The binder covers a mostly helical surface of a bacterial HigA-family addiction module antidote protein. Acidic side chains lie beside hydrophobic ones there, and a short loop offers backbone and side-chain groups for hydrogen bonding.

Target sequence: MKSLRDPQRPPTHPGAILREDVLPALRITQTEFARLLGVSRLTVSELVNEKRAMSPSMAVRLEILLNTSAETWLKMQQSRDLWEARRESTGIAVKPLPARYLAALDMQE

Starting binder, a 115-residue nanobody: QLQLVESGGGLVQAGGSMRLSCAASSNIEFLVVGWHRQAPGKQRELVAKIFLRVIDYADSVKGRFTISRDNTKNTVYLQMNSLKVEDTAVYYCAARFYRSSYAYWGQGTQVTVSS

Predicted complex (target, then binder):
Amino acid sequence: MKSLRDPQRPPTHPGAILREDVLPALRITQTEFARLLGVSRLTVSELVNEKRAMSPSMAVRLEILLNTSAETWLKMQQSRDLWEARRESTGIAVKPLPARYLAALDMQE
Amino acid sequence: QLQLVESGGGLVQAGGSMRLSCAASSNIEFLVVGWHRQAPGKQRELVAKIFLRVIDYADSVKGRFTISRDNTKNTVYLQMNSLKVEDTAVYYCAARFYRSSYAYWGQGTQVTVSS
Repeated sequence: MKSLRDPQRPPTHPGAILREDVLPALRITQTEFARLLGVSRLTVSELVNEKRAMSPSMAVRLEILLNTSAETWLKMQQSRDLWEARRESTGIAVKPLPARYLAALDMQE
Repeated sequence: QLQLVESGGGLVQAGGSMRLSCAASSNIEFLVVGWHRQAPGKQRELVAKIFLRVIDYADSVKGRFTISRDNTKNTVYLQMNSLKVEDTAVYYCAARFYRSSYAYWGQGTQVTVSS
């Protein structure tokens, strides 16, 4: 749940919600959670430790299991991924489109 | 700064039905959301709560009340059937993160059950 983005603070990884809120509230192990989701224990471990991105497949599994919309899970991952990409962009040599590429529909000499 | 607004309260005869709504200003899918009530001269008590697919009710309302959540509307409902005079109270919606001691509260809505 986010209200105002702080560019210095990474958005919450969806795995953190599973680790800090969901698993403790359900009082179940990662092994049992993996069994319920139909995935490997390693997949759950990497997700809750924020070493694996939330995939659409996993988001749908969580929607079915927990009644938490797949869109919400994926928006959270998207925000985290964009934050990372933007921090890395300092090494990207891409500049705004120069004005000369705007066709002369409204600009005539 | 989650805001909760209850609606749907009023006067109803015993044996009647009423549905309360708790509209949230933002997503509540990951929150523990509960209905509480406080009758005159009594302590506030939990009536029902929902977290993910887990639902819990106070013994006094089991079989008569149903809590539900509509994720598309950020809204939690309390359907109250077979109402009794002792159900008369101010009903409050509350929401919190599972690990947090702080809850966001609505202003409350009055439910009055007449005999």

All structures and binding outcomes here are computed, and none has been measured. Numbering runs sequentially along each chain and follows no antibody scheme.

Of the nanobody's three binding loops, CDR1 lies against target Ile17 and the stretch from Thr68 to Met76. CDR2 meets target Val22, Ala25 and Ile64 through Asn67, while CDR3 reaches target Glu20, Pro24 and Ala25. Each step makes one substitution in the parent sequence, meaning the best design so far.

## Step 1: R53F

With R53F, predicted binding weakens. In CDR2, Arg53 hydrogen-bonds to the backbone of target Ile64 and Leu65 and rests against Leu65, Leu66 and Asn67. The variant cannot be placed reliably on the target. Phenylalanine's side chain donates no hydrogen bonds, which may explain the loss, and Arg53 stays.

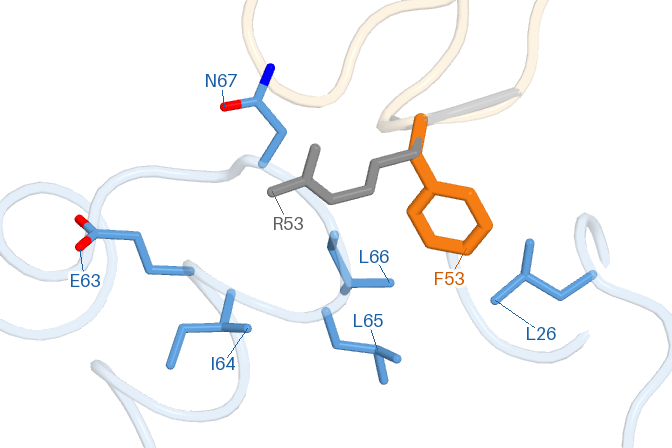
R53F laid onto the parent's pose, with the old side chain gray, the new one orange, and target Leu26 and Glu63 through Asn67 blue. Here and below, any dashes link polar atoms that lie close in one sampled model; a bond that most other predictions lack is treated as absent in the text.

## Step 2: S26N

In the model, S26N appears to be neutral. Neither serine nor asparagine keeps a contact with the target from this CDR1 position, so there is probably little to gain or lose. The parent sequence is unchanged.

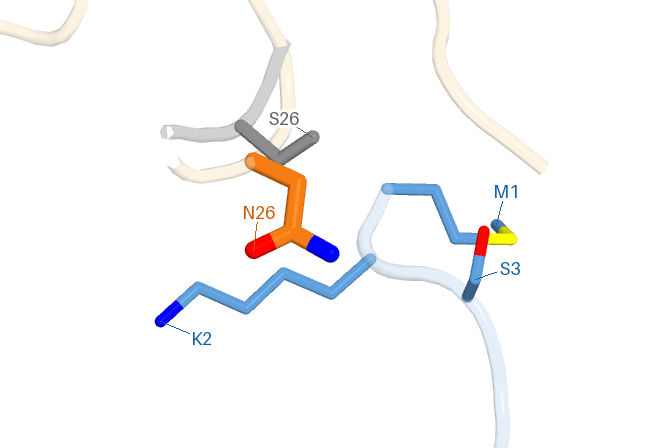
S26N with target Met1, Lys2 and Ser3.

## Step 3: N27V

Introduced into the parent sequence, N27V produces no net change in predicted binding. Asn27 in CDR1 only grazes target Thr72, whereas valine settles against it, and binder Arg99 gains a salt bridge to target Asp21. Added contacts need not improve a design, and valine is not adopted.

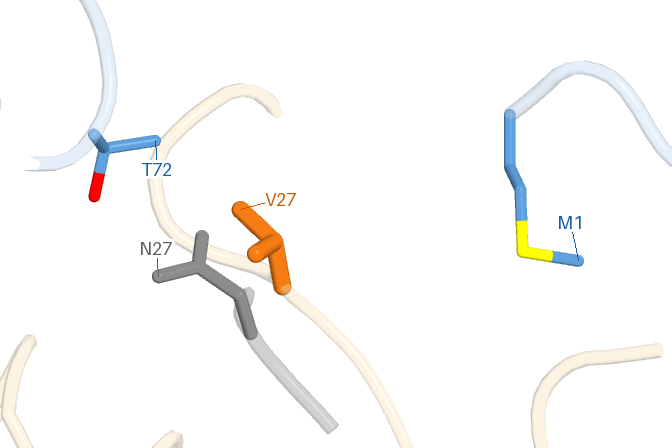
N27V with target Met1 and Thr72.

## Step 4: L31F

With L31F, binding is predicted to weaken. Leu31 in CDR1 has no lasting target contact and the variant has no dependable pose, so contacts do not explain the result. Leucine is kept.

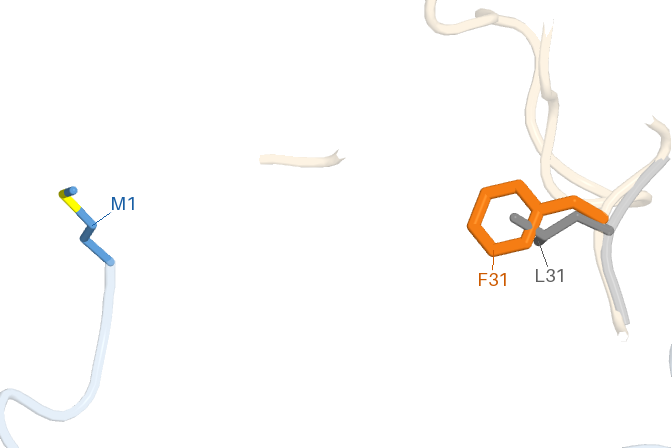
L31F with target Met1.

## Step 5: E29A

E29A appears to compromise modelled binding. Glu29 in CDR1 lies against target Thr68 and hydrogen-bonds to the Ser69 backbone and the Ser69 and Thr72 side chains. A carboxylate can accept several such bonds at once and a methyl group none, a likely reason the variant finds no convincing pose. Glu29 remains.

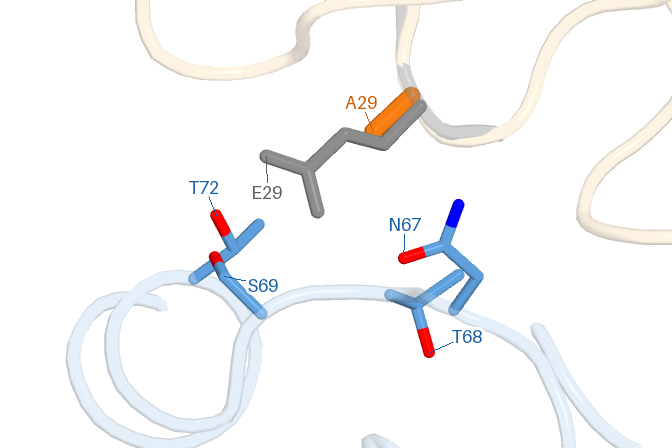
E29A laid onto the parent's pose, with target Asn67, Thr68, Ser69 and Thr72.

## Step 6: R99Q

Placed in the parent sequence, R99Q leaves predicted binding about the same. Arg99 in CDR3 leans on target Glu20 and forms a salt bridge with it, while glutamine hydrogen-bonds to that residue's backbone. The even trade suggests that this salt bridge is replaceable, but the substitution is not carried forward.

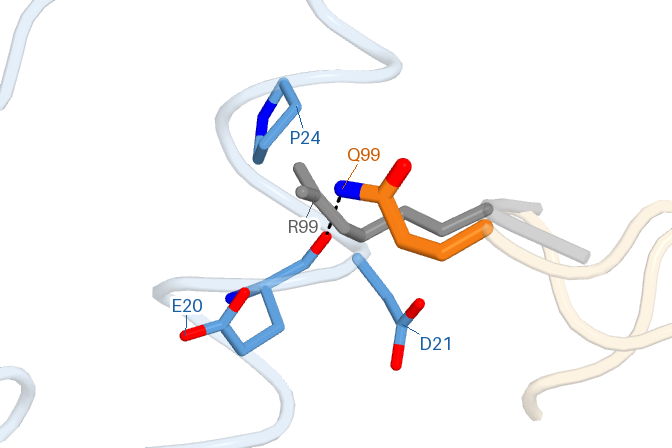
R99Q with target Glu20, Asp21 and Pro24.

## Step 7: N27S

With N27S, computed binding holds steady. Serine, like asparagine, only brushes target Thr72. Together with the valine result, this suggests that binder position 27 accepts small side chains of either polarity. Asn27 stays.

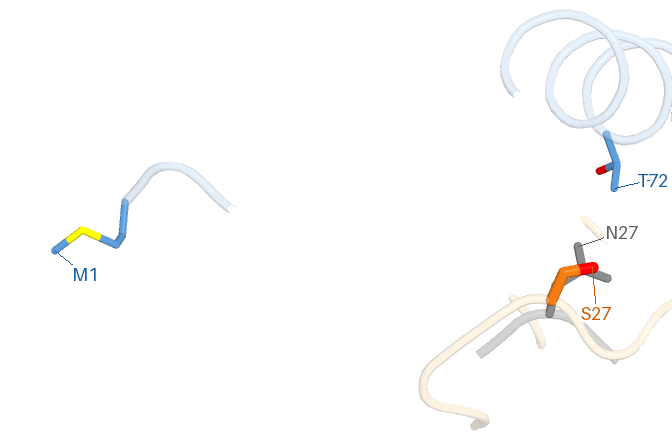
N27S with target Met1 and Thr72.

## Step 8: F30Y

In the prediction, F30Y appears to impair binding. Phe30 in CDR1 sits in a largely hydrophobic patch formed by target Ile17, Thr68, Thr72, Trp73 and Met76. Tyrosine's hydroxyl may crowd the patch or be costly to bury, though the variant's placement is too uncertain to tell. It is set aside.

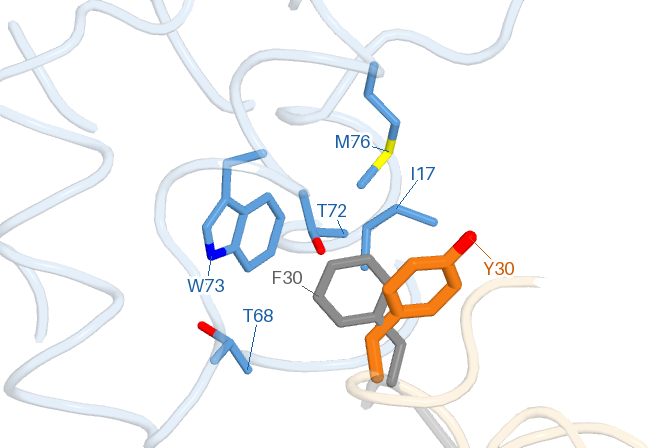
F30Y with target Ile17, Thr68, Thr72, Trp73 and Met76.

## Step 9: S26R

Introducing S26R produces no net change in expected binding. Even the long, charged arginine finds no stable target partner, which supports the view that binder position 26 lies outside the working interface. Ser26 is retained.

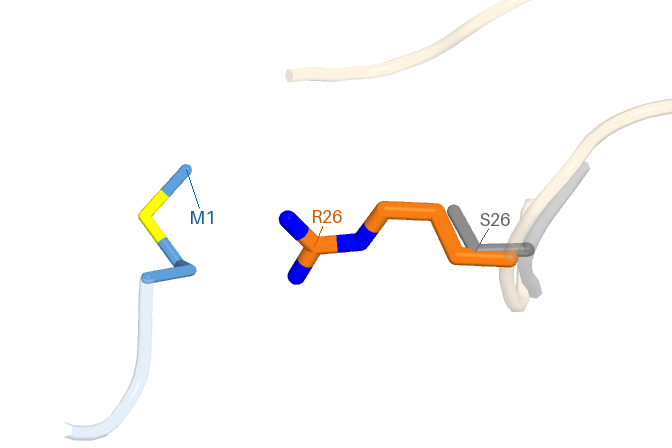
S26R with target Met1.

## Step 10: F30W

With F30W, predicted binding falls. The fit of binder Phe30 against target Ile17, Trp73 and their neighbours gives way to an uncertain pose. Tryptophan, like tyrosine, is larger and adds a polar group, so the patch may be short of room or of hydrogen-bond partners. The parent sequence stands.

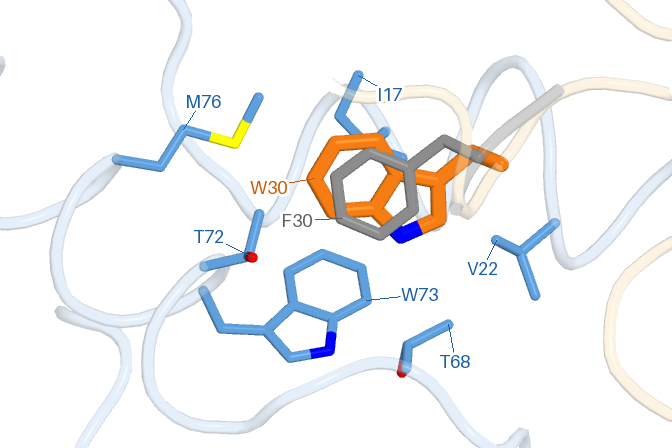
F30W with target Ile17, Val22, Thr68, Thr72, Trp73 and Met76.

## Step 11: L31W

In the parent sequence, L31W produces a loss in modelled binding. Again, binder Leu31 has no persistent target contact to lose, and the variant cannot be positioned with confidence. Large aromatics here might disturb the shape of CDR1, but that is conjecture. Leu31 stays.

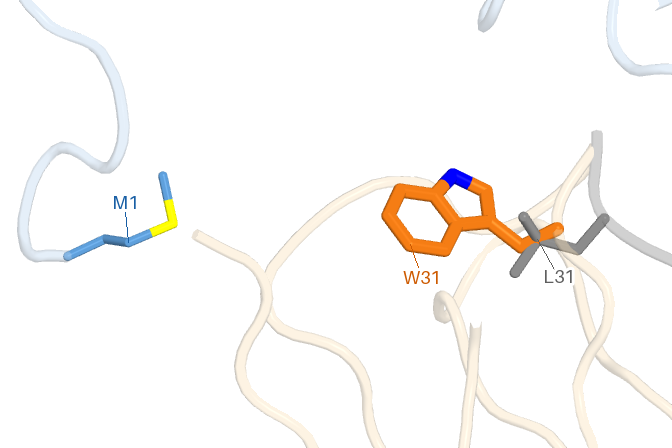
L31W with target Met1.

## Step 12: E29L

With E29L, computed binding weakens, and no reliable pose emerges. Leucine is close to glutamate in size but cannot reproduce its hydrogen bonds to target Ser69 and Thr72. Read alongside alanine, it suggests that filling the space is not enough, and glutamate is kept.

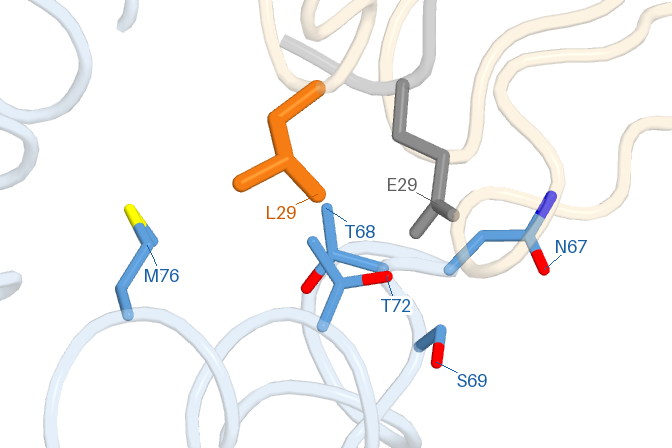
E29L with target Asn67, Thr68, Ser69, Thr72 and Met76.

## Step 13: F97R

In the model, F97R appears to boost binding. Phe97 in CDR3 makes no sustained target contact, whereas arginine forms a salt bridge with target Asp21. Elsewhere, binder Arg99 gains contact with target Pro24, and binder Leu52 loses contact with target Leu66. Pairing a positive charge with the acidic helix probably accounts for the gain. F97R joins the parent sequence.

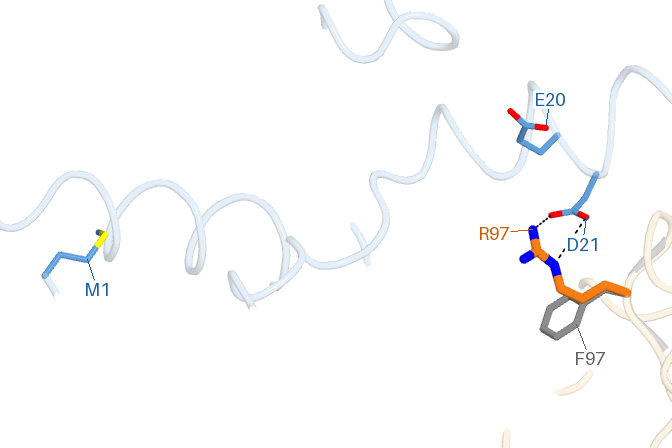
F97R with target Met1, Glu20 and Asp21.

## Step 14: E29R

Introduced into the new parent sequence, E29R produces a large loss in predicted binding. Binder Glu29 here touches target Thr68 and Thr72 and keeps its hydrogen bonds to Ser69 and Thr72. Arginine puts a longer, positive donor where an acceptor seems to be needed. The variant has no trustworthy pose and is dropped.

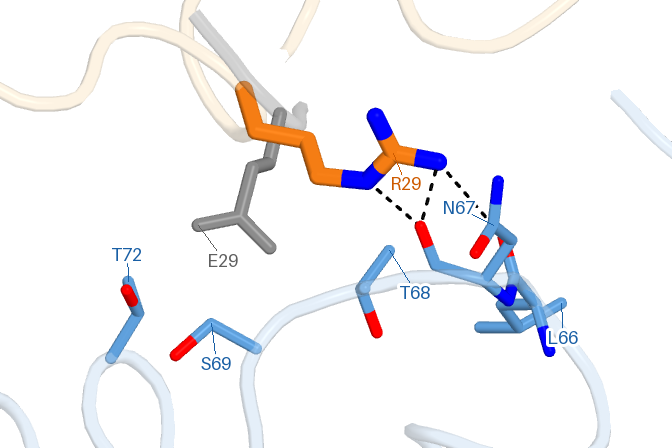
E29R with target Leu66 through Ser69 and Thr72.

## Step 15: F30Q

With F30Q, modelled binding weakens sharply, and the binder's placement becomes uncertain. A polar amide is probably a poor replacement for the ring that covers target Ile17, Trp73 and Met76, since burying it costs hydrogen bonds to water. Glutamine is not adopted.

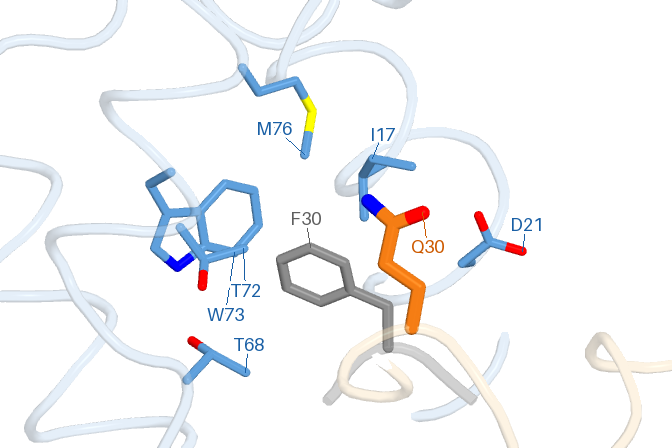
F30Q laid onto the parent's pose, with target Ile17, Asp21, Thr68, Thr72, Trp73 and Met76.

## Step 16: E29L

Repeated with binder Arg97 present, E29L appears to compromise predicted binding severely. Leucine again yields no dependable pose. The salt bridge from CDR3 apparently cannot make up for the hydrogen bonds to target Ser69 and Thr72, so binder Glu29 remains.

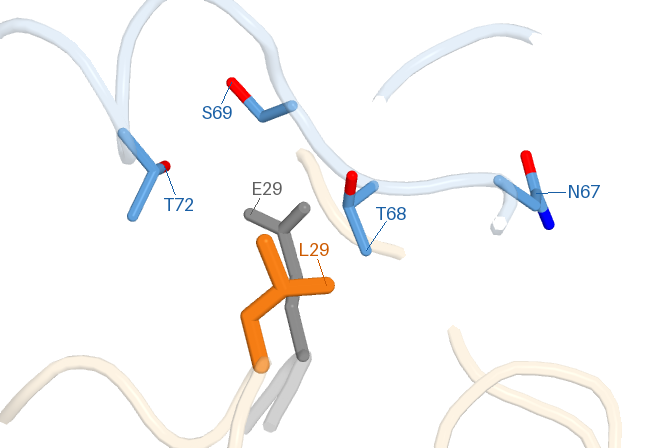
E29L with target Asn67, Thr68, Ser69 and Thr72.

## Step 17: R99S

Added to the parent sequence, R99S produces a large gain in predicted binding. Binder Arg99 forms a salt bridge with target Glu20, hydrogen-bonds to its backbone and touches Pro24. Serine still touches Glu20 but hydrogen-bonds to target Asp21 through both its side chain and its backbone.

Elsewhere, binder Tyr98 gains a backbone hydrogen bond to target Asp21, binder Phe51 comes against the same aspartate, and binder Leu52 regains target Leu66. A short side chain may let CDR3 settle closer than arginine or glutamine allows, although glutamine was tested without binder Arg97. R99S is carried forward.

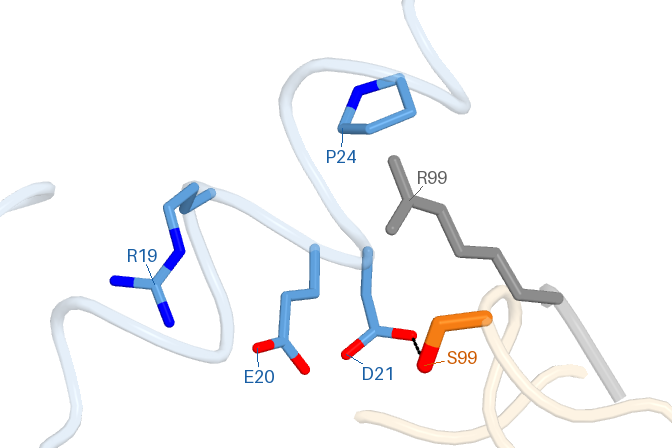
R99S with target Arg19, Glu20, Asp21 and Pro24.

## Step 18: R97Y

With R97Y, computed binding drops steeply. By now binder Arg97 forms salt bridges with both target Glu20 and Asp21, while tyrosine scarcely reaches Asp21. Both aromatics seen at this position fare worse than arginine, which points to charge pairing as the useful feature. Arg97 stays.

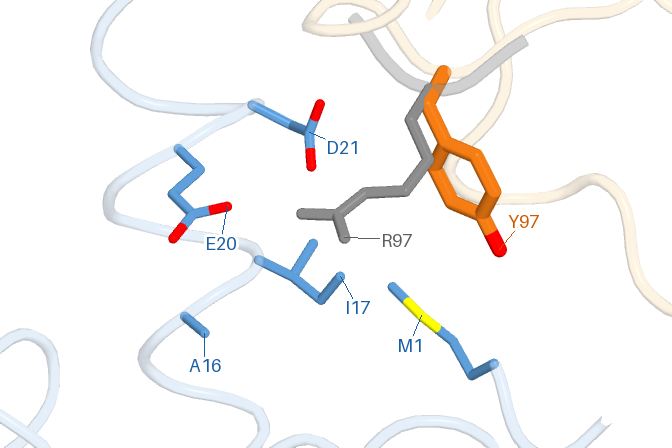
R97Y with target Met1, Ala16, Ile17, Glu20 and Asp21.

## Step 19: F30L

In the model, F30L appears to strengthen binding. Leucine keeps phenylalanine's contacts with target Ile17, Thr68, Thr72 and Trp73 but gives up Met76. Binder Glu29 also stops resting on target Thr68, and binder Ser99 loses its backbone hydrogen bond to target Asp21.

These losses do not explain the gain. A compact nonpolar side chain may simply fit the patch more comfortably, which would agree with the results for the larger tyrosine and tryptophan and the polar glutamine. F30L is kept.

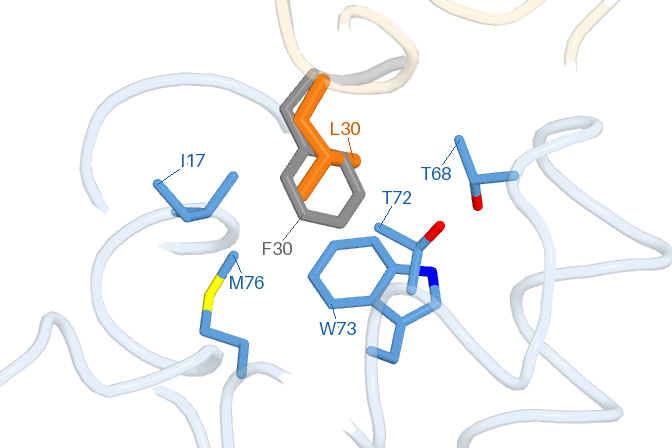
F30L with target Ile17, Thr68, Thr72, Trp73 and Met76.

## The resulting design

The best design overall is F30L/F97R/R99S. It is predicted to bind far better than the start, and its interface is modelled with confidence.

Final sequence: QLQLVESGGGLVQAGGSMRLSCAASSNIELLVVGWHRQAPGKQRELVAKIFLRVIDYADSVKGRFTISRDNTKNTVYLQMNSLKVEDTAVYYCAARRYSSSYAYWGQGTQVTVSS

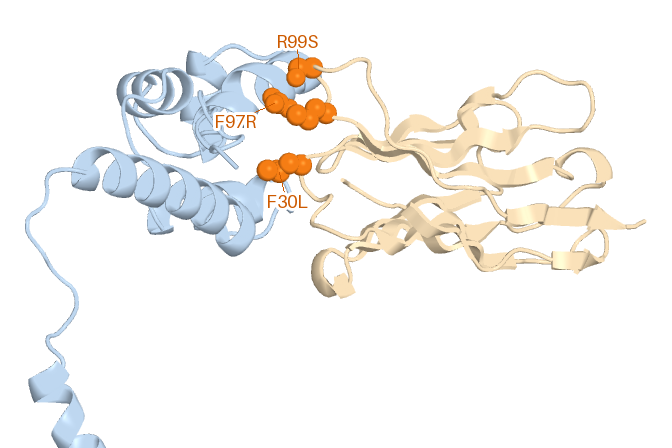
The final complex, with the target pale blue, the binder pale orange and the side chains changed by F30L/F97R/R99S as orange spheres.

## What this target wants

At the target's acidic pair, Glu20 and Asp21, the predictions favor a positive side chain at binder position 97 and a small hydrogen-bonding one at 99. For the hydrophobic patch around target Ile17 and Trp73, they favor a moderately sized nonpolar residue at binder position 30, with leucine ahead of phenylalanine.

Around the target's short loop, they favor an acceptor, binder Glu29, facing target Ser69 and Thr72, and a donor, binder Arg53, facing the backbone of target Ile64 and Leu65. Binder Phe51, Leu52 and Tyr98 together cover target Val22, Pro24, Ala25 and Leu66, while the binder's framework residues Arg69 and Asn71 hydrogen-bond to the backbone of target Asn67. These five are never varied, so their preferences are untested.

Binder positions 26 and 27 tolerate the substitutions tried, without benefit. Elsewhere in the binder, the predictions favor avoiding aromatics at 31, 53 and 97, nonpolar or positive side chains at 29, and anything polar or larger than phenylalanine at 30.